Substitutions in a nanobody against holo-[acyl-carrier-protein] synthase

The binder covers a patch of helices and adjoining loops on holo-[acyl-carrier-protein] synthase from Desulfurobacteriaceae. The surface is rich in acidic and basic side chains, with tyrosines and aliphatic residues set among them.

Target sequence: MLLSCGVDIVSIKRVEKLLERYGDRFIKKVFPEGIEYCYQKRKGELAGCIAARFALKEAIIKALSGIEKKVTLSEIVIIGGGKNLEVKLKNHKEIQLIYSISHEKDYAVAMVNVIKLK

Starting nanobody sequence: EVQLVESGGGLVKPGGSLRLSCAASGFSISRYLMAWFRQAPGKEREFVSAIFLNGTKRYADSVKGRFTISRDNAKNSLYLQMNSLRAEDTAVYYCAAQRIYVDAGRGSYWGQGTLVTVSS

Co-folded model of the target and the binder:
Amino acid sequence: MLLSCGVDIVSIKRVEKLLERYGDRFIKKVFPEGIEYCYQKRKGELAGCIAARFALKEAIIKALSGIEKKVTLSEIVIIGGGKNLEVKLKNHKEIQLIYSISHEKDYAVAMVNVIKLK
Amino acid sequence: EVQLVESGGGLVKPGGSLRLSCAASGFSISRYLMAWFRQAPGKEREFVSAIFLNGTKRYADSVKGRFTISRDNAKNSLYLQMNSLRAEDTAVYYCAAQRIYVDAGRGSYWGQGTLVTVSS
């Protein structure tokens, strides 16, 4: 059963500024699980890879707020990348998420559907 | 012409120290996230450490407290001080520059690597 959805759009320029200003402090706050997939990419932009993951976390927060569940950025764990991208919630393991992310030159977008397990 | 050239690798006993250097030419490292990676025989390349434009640093858990990343923008060079070396640190170490800005038009740059062997 579909309970909620969320979408978020993140400016890649905004992520560039966060990386310039805060560096690892930004990564520690938003991605305590790390962003190792993004570091290892030989193609594309680091800021774009990070922006897509940031949009995904924000979209999840929006979607869960729609069913009155509050989560923090650190409770959302993003592992891997590409077709092996996986999201885990530290809490609310009864919730299933279906998601997709994409980015272009200027923006990243994420869409999340919240599905109730029986 | 863009180059990253690592140096300072060698054979060292467990508990010993090495200092790796990475000299950059053809671009300014001050505009990049600079990082070290390593690849042990038969294993995938793994993240070791990064230094951000603002000087904050990140380390893999396996090297925290033993390795220190630093850079000298005036010398256009990146460094890795490796202390308390262990056999599991044996690998080829790579210097990398990661593009942050979308309109730079270039991908990441990688060096050829320098071998570190930790053995009795």

Residues are numbered sequentially along each chain, not by an antibody scheme. All structures and effects on binding are computed, so they are plausible estimates rather than measurements.

Step 1 changes asparagine 54 to arginine in the binder's CDR2, with the starting design as the current lead. The asparagine hydrogen-bonds to the backbone of target Arg21 and Tyr22. Once arginine is introduced, the predicted interaction weakens sharply. The variant cannot be placed reliably on the target, and it is set aside. A long, charged side chain probably cannot reproduce the close backbone contacts of a short amide.

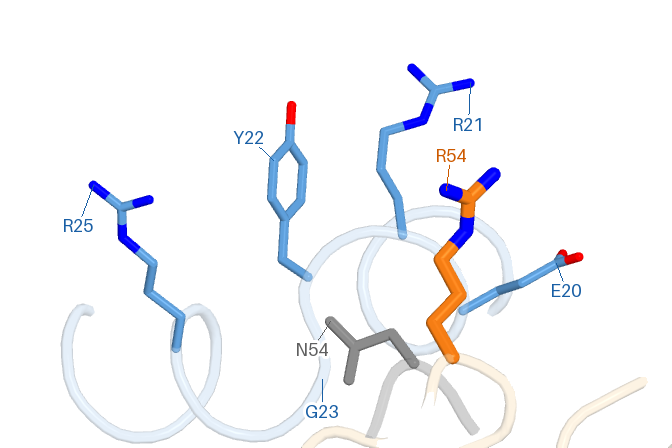
Asparagine 54 to arginine, with the old side chain in gray, the new one in orange, and target residues including Arg21 and Tyr22 in blue. In every panel, a dashed line is a polar contact in that particular model; some don't hold up in repeat predictions, and the text doesn't count them.

Step 2 changes arginine 99 to serine in CDR3. The arginine lies against target Glu45 in a salt bridge, and its backbone hydrogen-bonds to that of target Leu46. The predicted binding verdict is strongly favorable, and this variant becomes the current lead. Ser99 only grazes target Leu46, and binder Val102 loses its packing against target Glu45. These losses do not explain the gain, though a small residue may let the loop settle with less crowding.

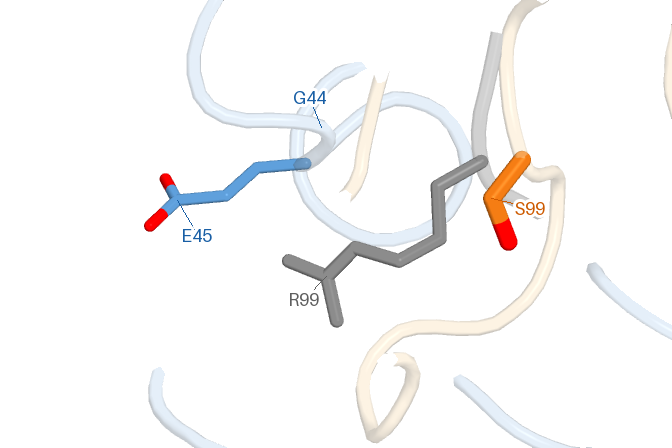
Arginine 99 to serine, beside target Gly44 and Glu45.

Step 3 changes lysine 57 to threonine in CDR2, where the lysine only brushes target Asp24. In terms of predicted binding, this is neither a gain nor a loss, and the current lead stays. Threonine makes the same marginal contact, which suggests that neither side chain contributes much.

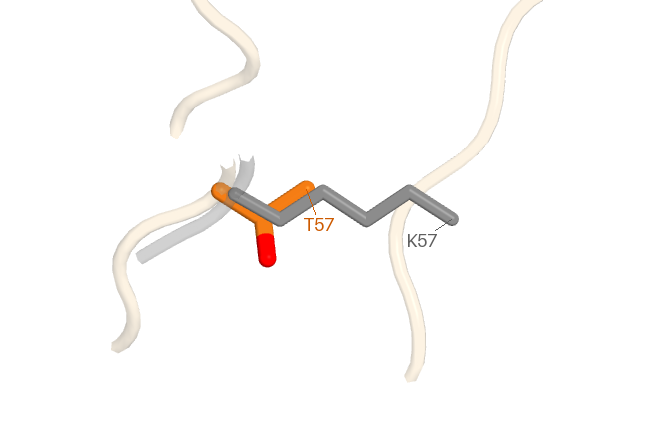
Lysine 57 to threonine, with no target residue near enough to draw.

Step 4 changes glycine 107 to lysine in CDR3. The glycine is in faint contact with target Lys43 and Gly44. Placed in the current lead, lysine leaves predicted binding about where it was and is not kept. It does rest against target Gly44, but that added contact seems to be worth little.

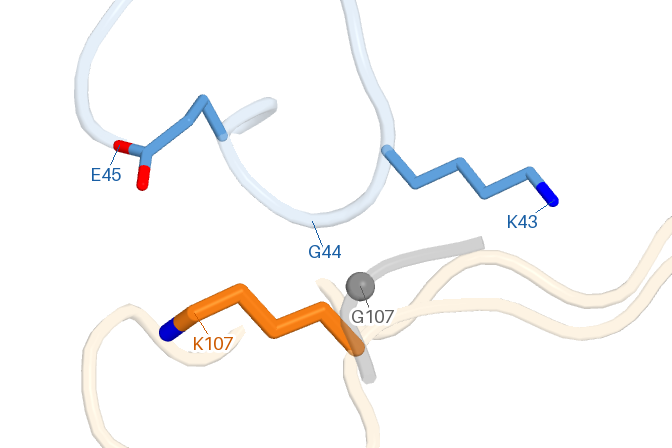
Glycine 107 to lysine, near target Lys43, Gly44 and Glu45.

Step 5 changes phenylalanine 52 to methionine in CDR2. The ring lies over target Gly23, Asp24 and Ile27. With methionine introduced, the modelled interaction becomes much weaker, so phenylalanine stays. No dependable bound arrangement emerges. A glycine leaves the target backbone accessible, and a flat, rigid ring probably covers that surface better than an aliphatic chain.

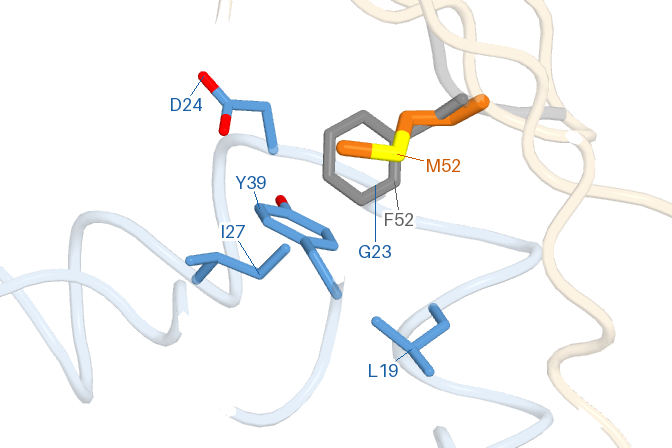
Phenylalanine 52 to methionine, with target residues including Gly23, Asp24 and Ile27.

Step 6 changes isoleucine 100 to histidine in CDR3. In the current lead, the isoleucine sits against target Leu19 and Glu20. The computed verdict on binding is strongly unfavorable, and the substitution is dropped. The binder's position is too uncertain for new contacts to be read. A polar ring is likely a poor match, in shape and chemistry, for the space beside the target's leucine.

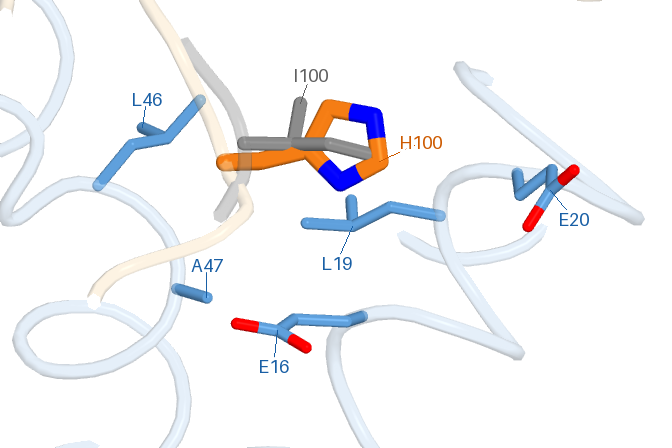
Isoleucine 100 to histidine, with target residues including Leu19, Glu20 and Leu46.

Step 7 changes threonine 56 to valine in CDR2. The threonine rests on target Asp24 and hydrogen-bonds to its backbone. For predicted binding, this is a large setback, and the current lead stands. The variant has no trustworthy placement on the target. Valine is nearly the same shape but has a methyl in place of the hydroxyl, so the missing hydrogen bond is the likely cause.

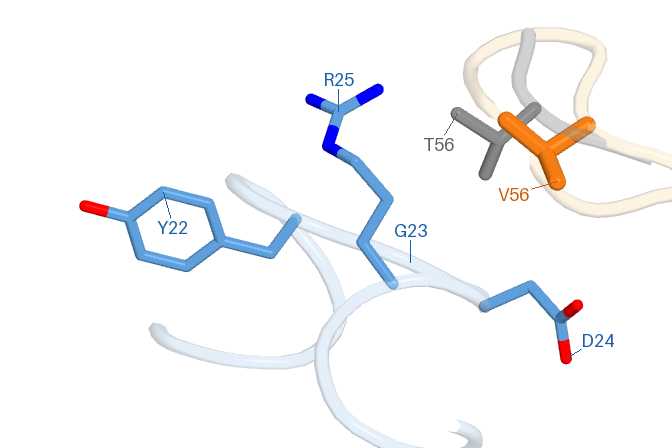
Threonine 56 to valine, beside target Tyr22 through Arg25.

Step 8 changes asparagine 54 to lysine, replacing the amide that bonds to the backbone of target Arg21 and Tyr22. In the current lead, lysine shifts predicted binding far in the unfavorable direction and is discarded. It merely skims target Glu20 and Arg21, and the hydrogen bonds are gone. Its amine presumably sits too far out to take over the amide's role.

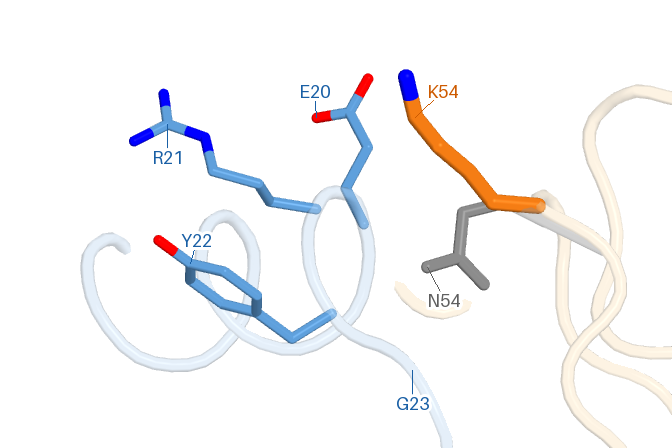
Asparagine 54 to lysine, beside target Glu20 through Gly23.

Step 9 changes lysine 57 to glutamine, at a position just within reach of target Asp24. Once glutamine is introduced, the predicted interaction persists essentially unaltered, and the current lead is retained. The contact remains slight. The positive charge here appears dispensable despite the nearby aspartate.

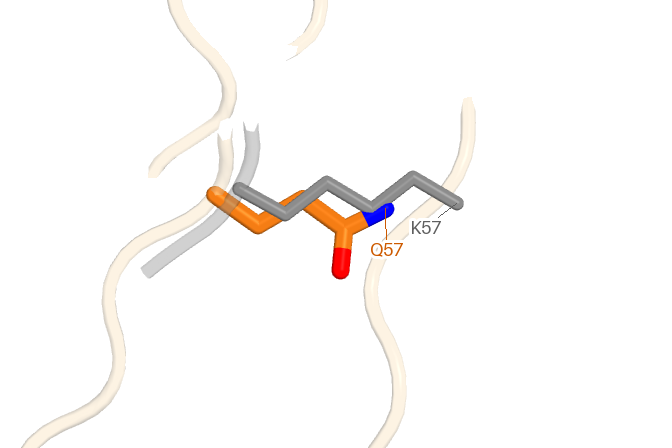
Lysine 57 to glutamine, with no target residue within drawing distance.

Step 10 changes asparagine 54 to aspartate, again where the binder hydrogen-bonds to the backbone of target Arg21 and Tyr22. The predicted binding verdict is heavily unfavorable, so asparagine stays. Aspartate makes only glancing contact with target Glu20 through Gly23, and new packing of binder Ile100 against target Leu46 does not compensate. Aspartate matches asparagine in size, but its charged side chain cannot donate a hydrogen bond. The site therefore seems to need both a short reach and a neutral donor.

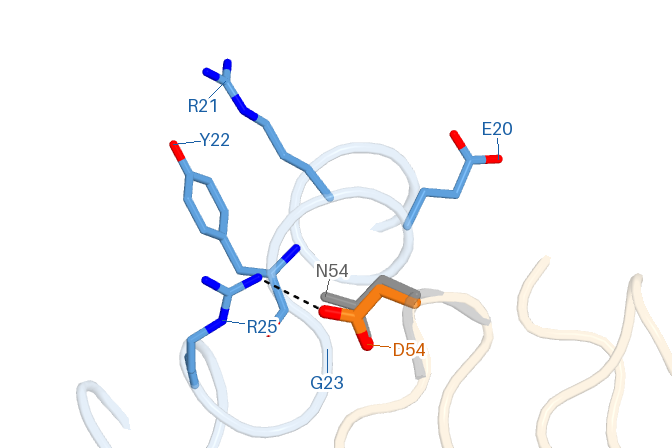
Asparagine 54 to aspartate, with target residues including Glu20, Arg21 and Tyr22.

Step 11 changes tyrosine 101 to phenylalanine in CDR3. The tyrosine lies along target Glu16 and Glu20 and hydrogen-bonds to the latter. In terms of modelled binding, this is a move backward from the current lead, and it is not adopted. The ring still meets both glutamates, but the hydrogen bond is lost, which points to a useful contribution from the hydroxyl.

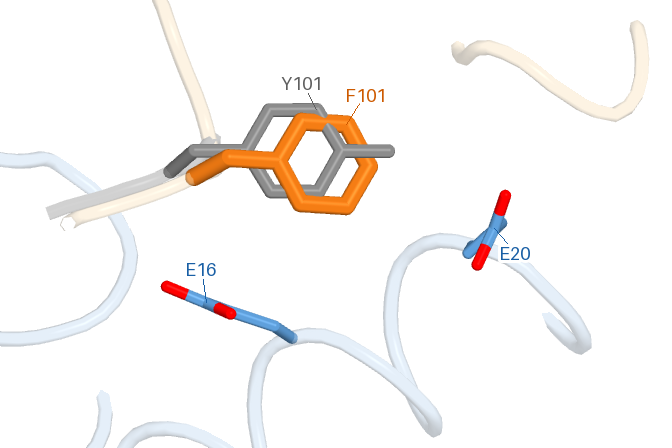
Tyrosine 101 to phenylalanine, next to target Glu16 and Glu20.

Step 12 changes phenylalanine 52 to leucine, exchanging the ring that covers target Gly23, Asp24 and Ile27. Placed in the current lead, leucine greatly reduces predicted binding and is rejected. The complex is too uncertain to interpret in detail. Since methionine also fares badly, hydrophobicity alone looks insufficient, and the broad aromatic face is probably what counts.

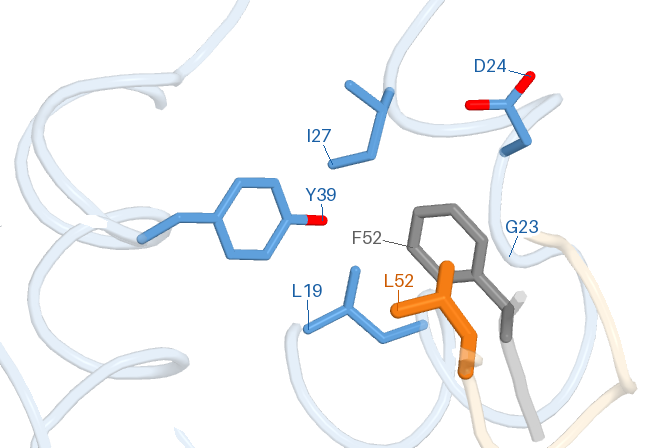
Phenylalanine 52 to leucine, with target residues including Gly23, Asp24 and Ile27.

Step 13 changes isoleucine 100 to leucine, at the contact with target Leu19 and Glu20. Once leucine is introduced, the computed interaction weakens greatly, and isoleucine is retained. Leucine still meets target Leu19 but no longer packs against Glu20, and binder Tyr101 loses its packing against target Glu16. The two side chains are isomers, so shape is the likely issue: branching next to the backbone may both fit this spot and position the neighboring tyrosine.

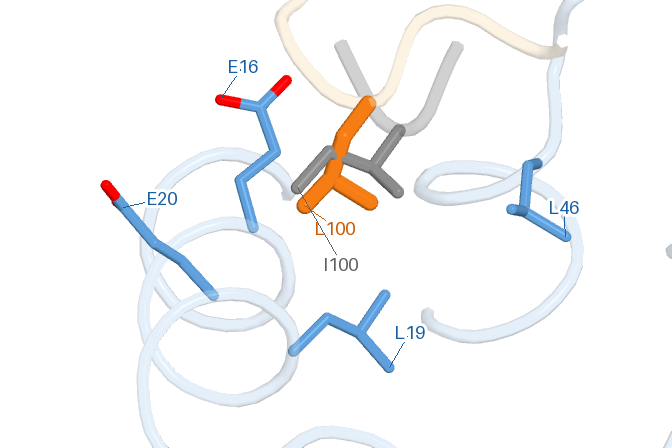
Isoleucine 100 to leucine, among target Glu16, Leu19, Glu20 and Leu46.

Step 14 changes tyrosine 101 to lysine. The tyrosine rests on target Glu16 and Glu20, with a hydrogen bond to Glu20. The expected effect on binding is unfavorable, and the current lead stays. Lysine hardly reaches either glutamate, and the salt bridge from binder Asp103 to target Lys13 disappears. A complementary charge apparently cannot replace a ring that packs and holds a hydroxyl in position.

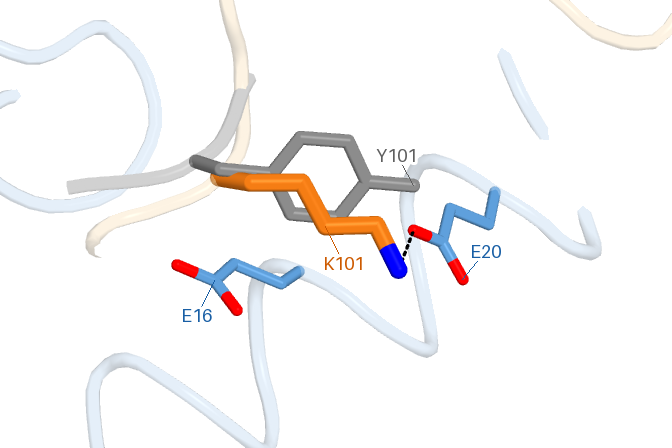
Tyrosine 101 to lysine, next to target Glu16 and Glu20.

Step 15 changes glutamine 98 to phenylalanine in CDR3. In the current lead, the glutamine has only light contact with target Tyr39, Lys41 and Leu46. In terms of predicted binding, this is an improvement, and the variant, carrying both Phe98 and Ser99, becomes the current lead. The new ring settles against target Tyr39, while binder Phe37 loses its packing against target Gln40. Aromatic contact with the tyrosine plausibly offers more than a loosely held amide.

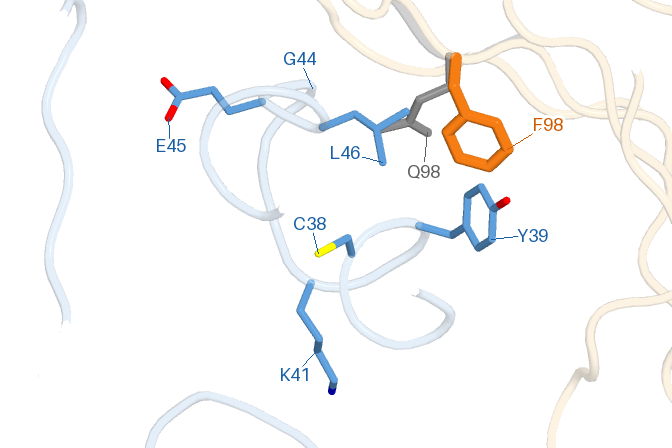
Glutamine 98 to phenylalanine, with target residues including Tyr39, Lys41 and Leu46.

Step 16 repeats lysine 57 to threonine, now with binder Phe98 present. The lysine still only brushes target Asp24. Placed in this current lead, threonine leaves modelled binding much as it was and is not carried forward. Its contact is equally faint, consistent with a position at the margin of the interface.

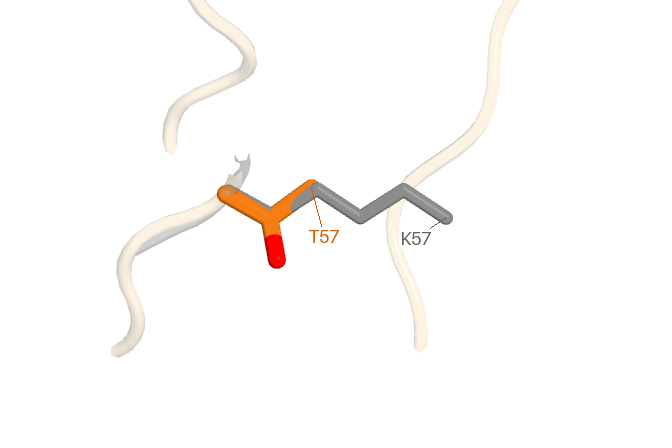
Lysine 57 to threonine, with no target residue close enough to appear.

Step 17 changes leucine 33 to aspartate in CDR1. The leucine leans on target Tyr39. Once aspartate is introduced, the predicted interaction weakens, so leucine stays. Asp33 gives up the tyrosine contact and only grazes target Leu46, although binder Asn54 gains packing against target Arg21. The cost probably comes from losing nonpolar contact and placing a charge beside hydrophobic side chains.

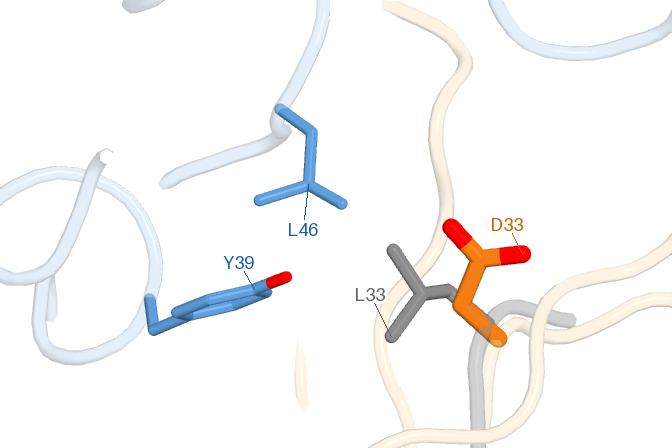
Leucine 33 to aspartate, near target Tyr39 and Leu46.

Step 18 changes serine 99 to leucine. The serine makes slight contact with target Leu46. The predicted binding verdict is unfavorable, and serine is kept. The leucine comes into no fuller contact, and packing is lost elsewhere: binder Phe47 with target Glu36, binder Tyr101 with target Glu20, and binder Val102 with target Ile12. Both leucine and arginine rank below serine, which suggests that bulk here disturbs how the binder sits.

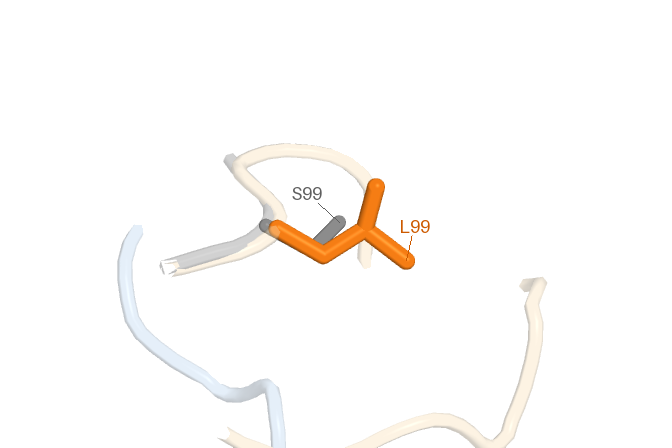
Serine 99 to leucine, with no target residue near enough to draw.

The best design of the series is the one from step 15, combining arginine 99 to serine with glutamine 98 to phenylalanine. It ranks far above the start in predicted binding, and its interface is modelled with confidence.

Final sequence: EVQLVESGGGLVKPGGSLRLSCAASGFSISRYLMAWFRQAPGKEREFVSAIFLNGTKRYADSVKGRFTISRDNAKNSLYLQMNSLRAEDTAVYYCAAFSIYVDAGRGSYWGQGTLVTVSS

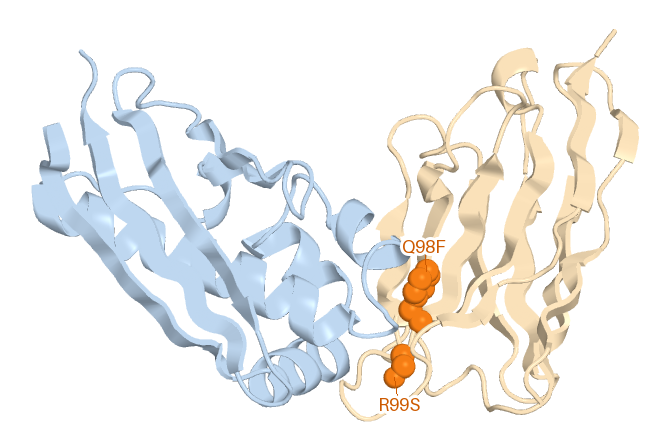
The whole final complex, with the target in pale blue, the binder in pale orange, and the changed side chains, binder Phe98 and Ser99, as orange spheres.

Against this target, the predictions favor a close fit between CDR2 and the stretch from target Arg21 to Ile27. That means an aromatic face at binder position 52, a short neutral amide at 54 and a hydroxyl at 56, the last two bonding to the target's backbone. They also favor hydrophobic side chains around target Tyr39, supplied by binder Leu33 and Phe98 alongside framework Phe37 and Phe47. In CDR3 they prefer a small residue at 99, isoleucine at 100 against target Leu19 and Glu20, and tyrosine at 101 with its hydrogen bond to target Glu20.

In the modelled complex, binder Arg58 and Asp103 form salt bridges with target Asp24 and Lys13 respectively, and binder Val102 rests against target Ile12, Glu45 and Lys105. These binder residues and the framework phenylalanines are not varied, so their value is inferred from contacts alone. Binder positions 57 and 107 appear indifferent to the substitutions tried. The predictions argue against bulk at 99, charge at 54, aspartate at 33 and lysine at 101. They also disfavor seemingly conservative swaps at 52, 54, 56, 100 and 101, where exact shape or a particular hydrogen bond appears to matter more than general resemblance.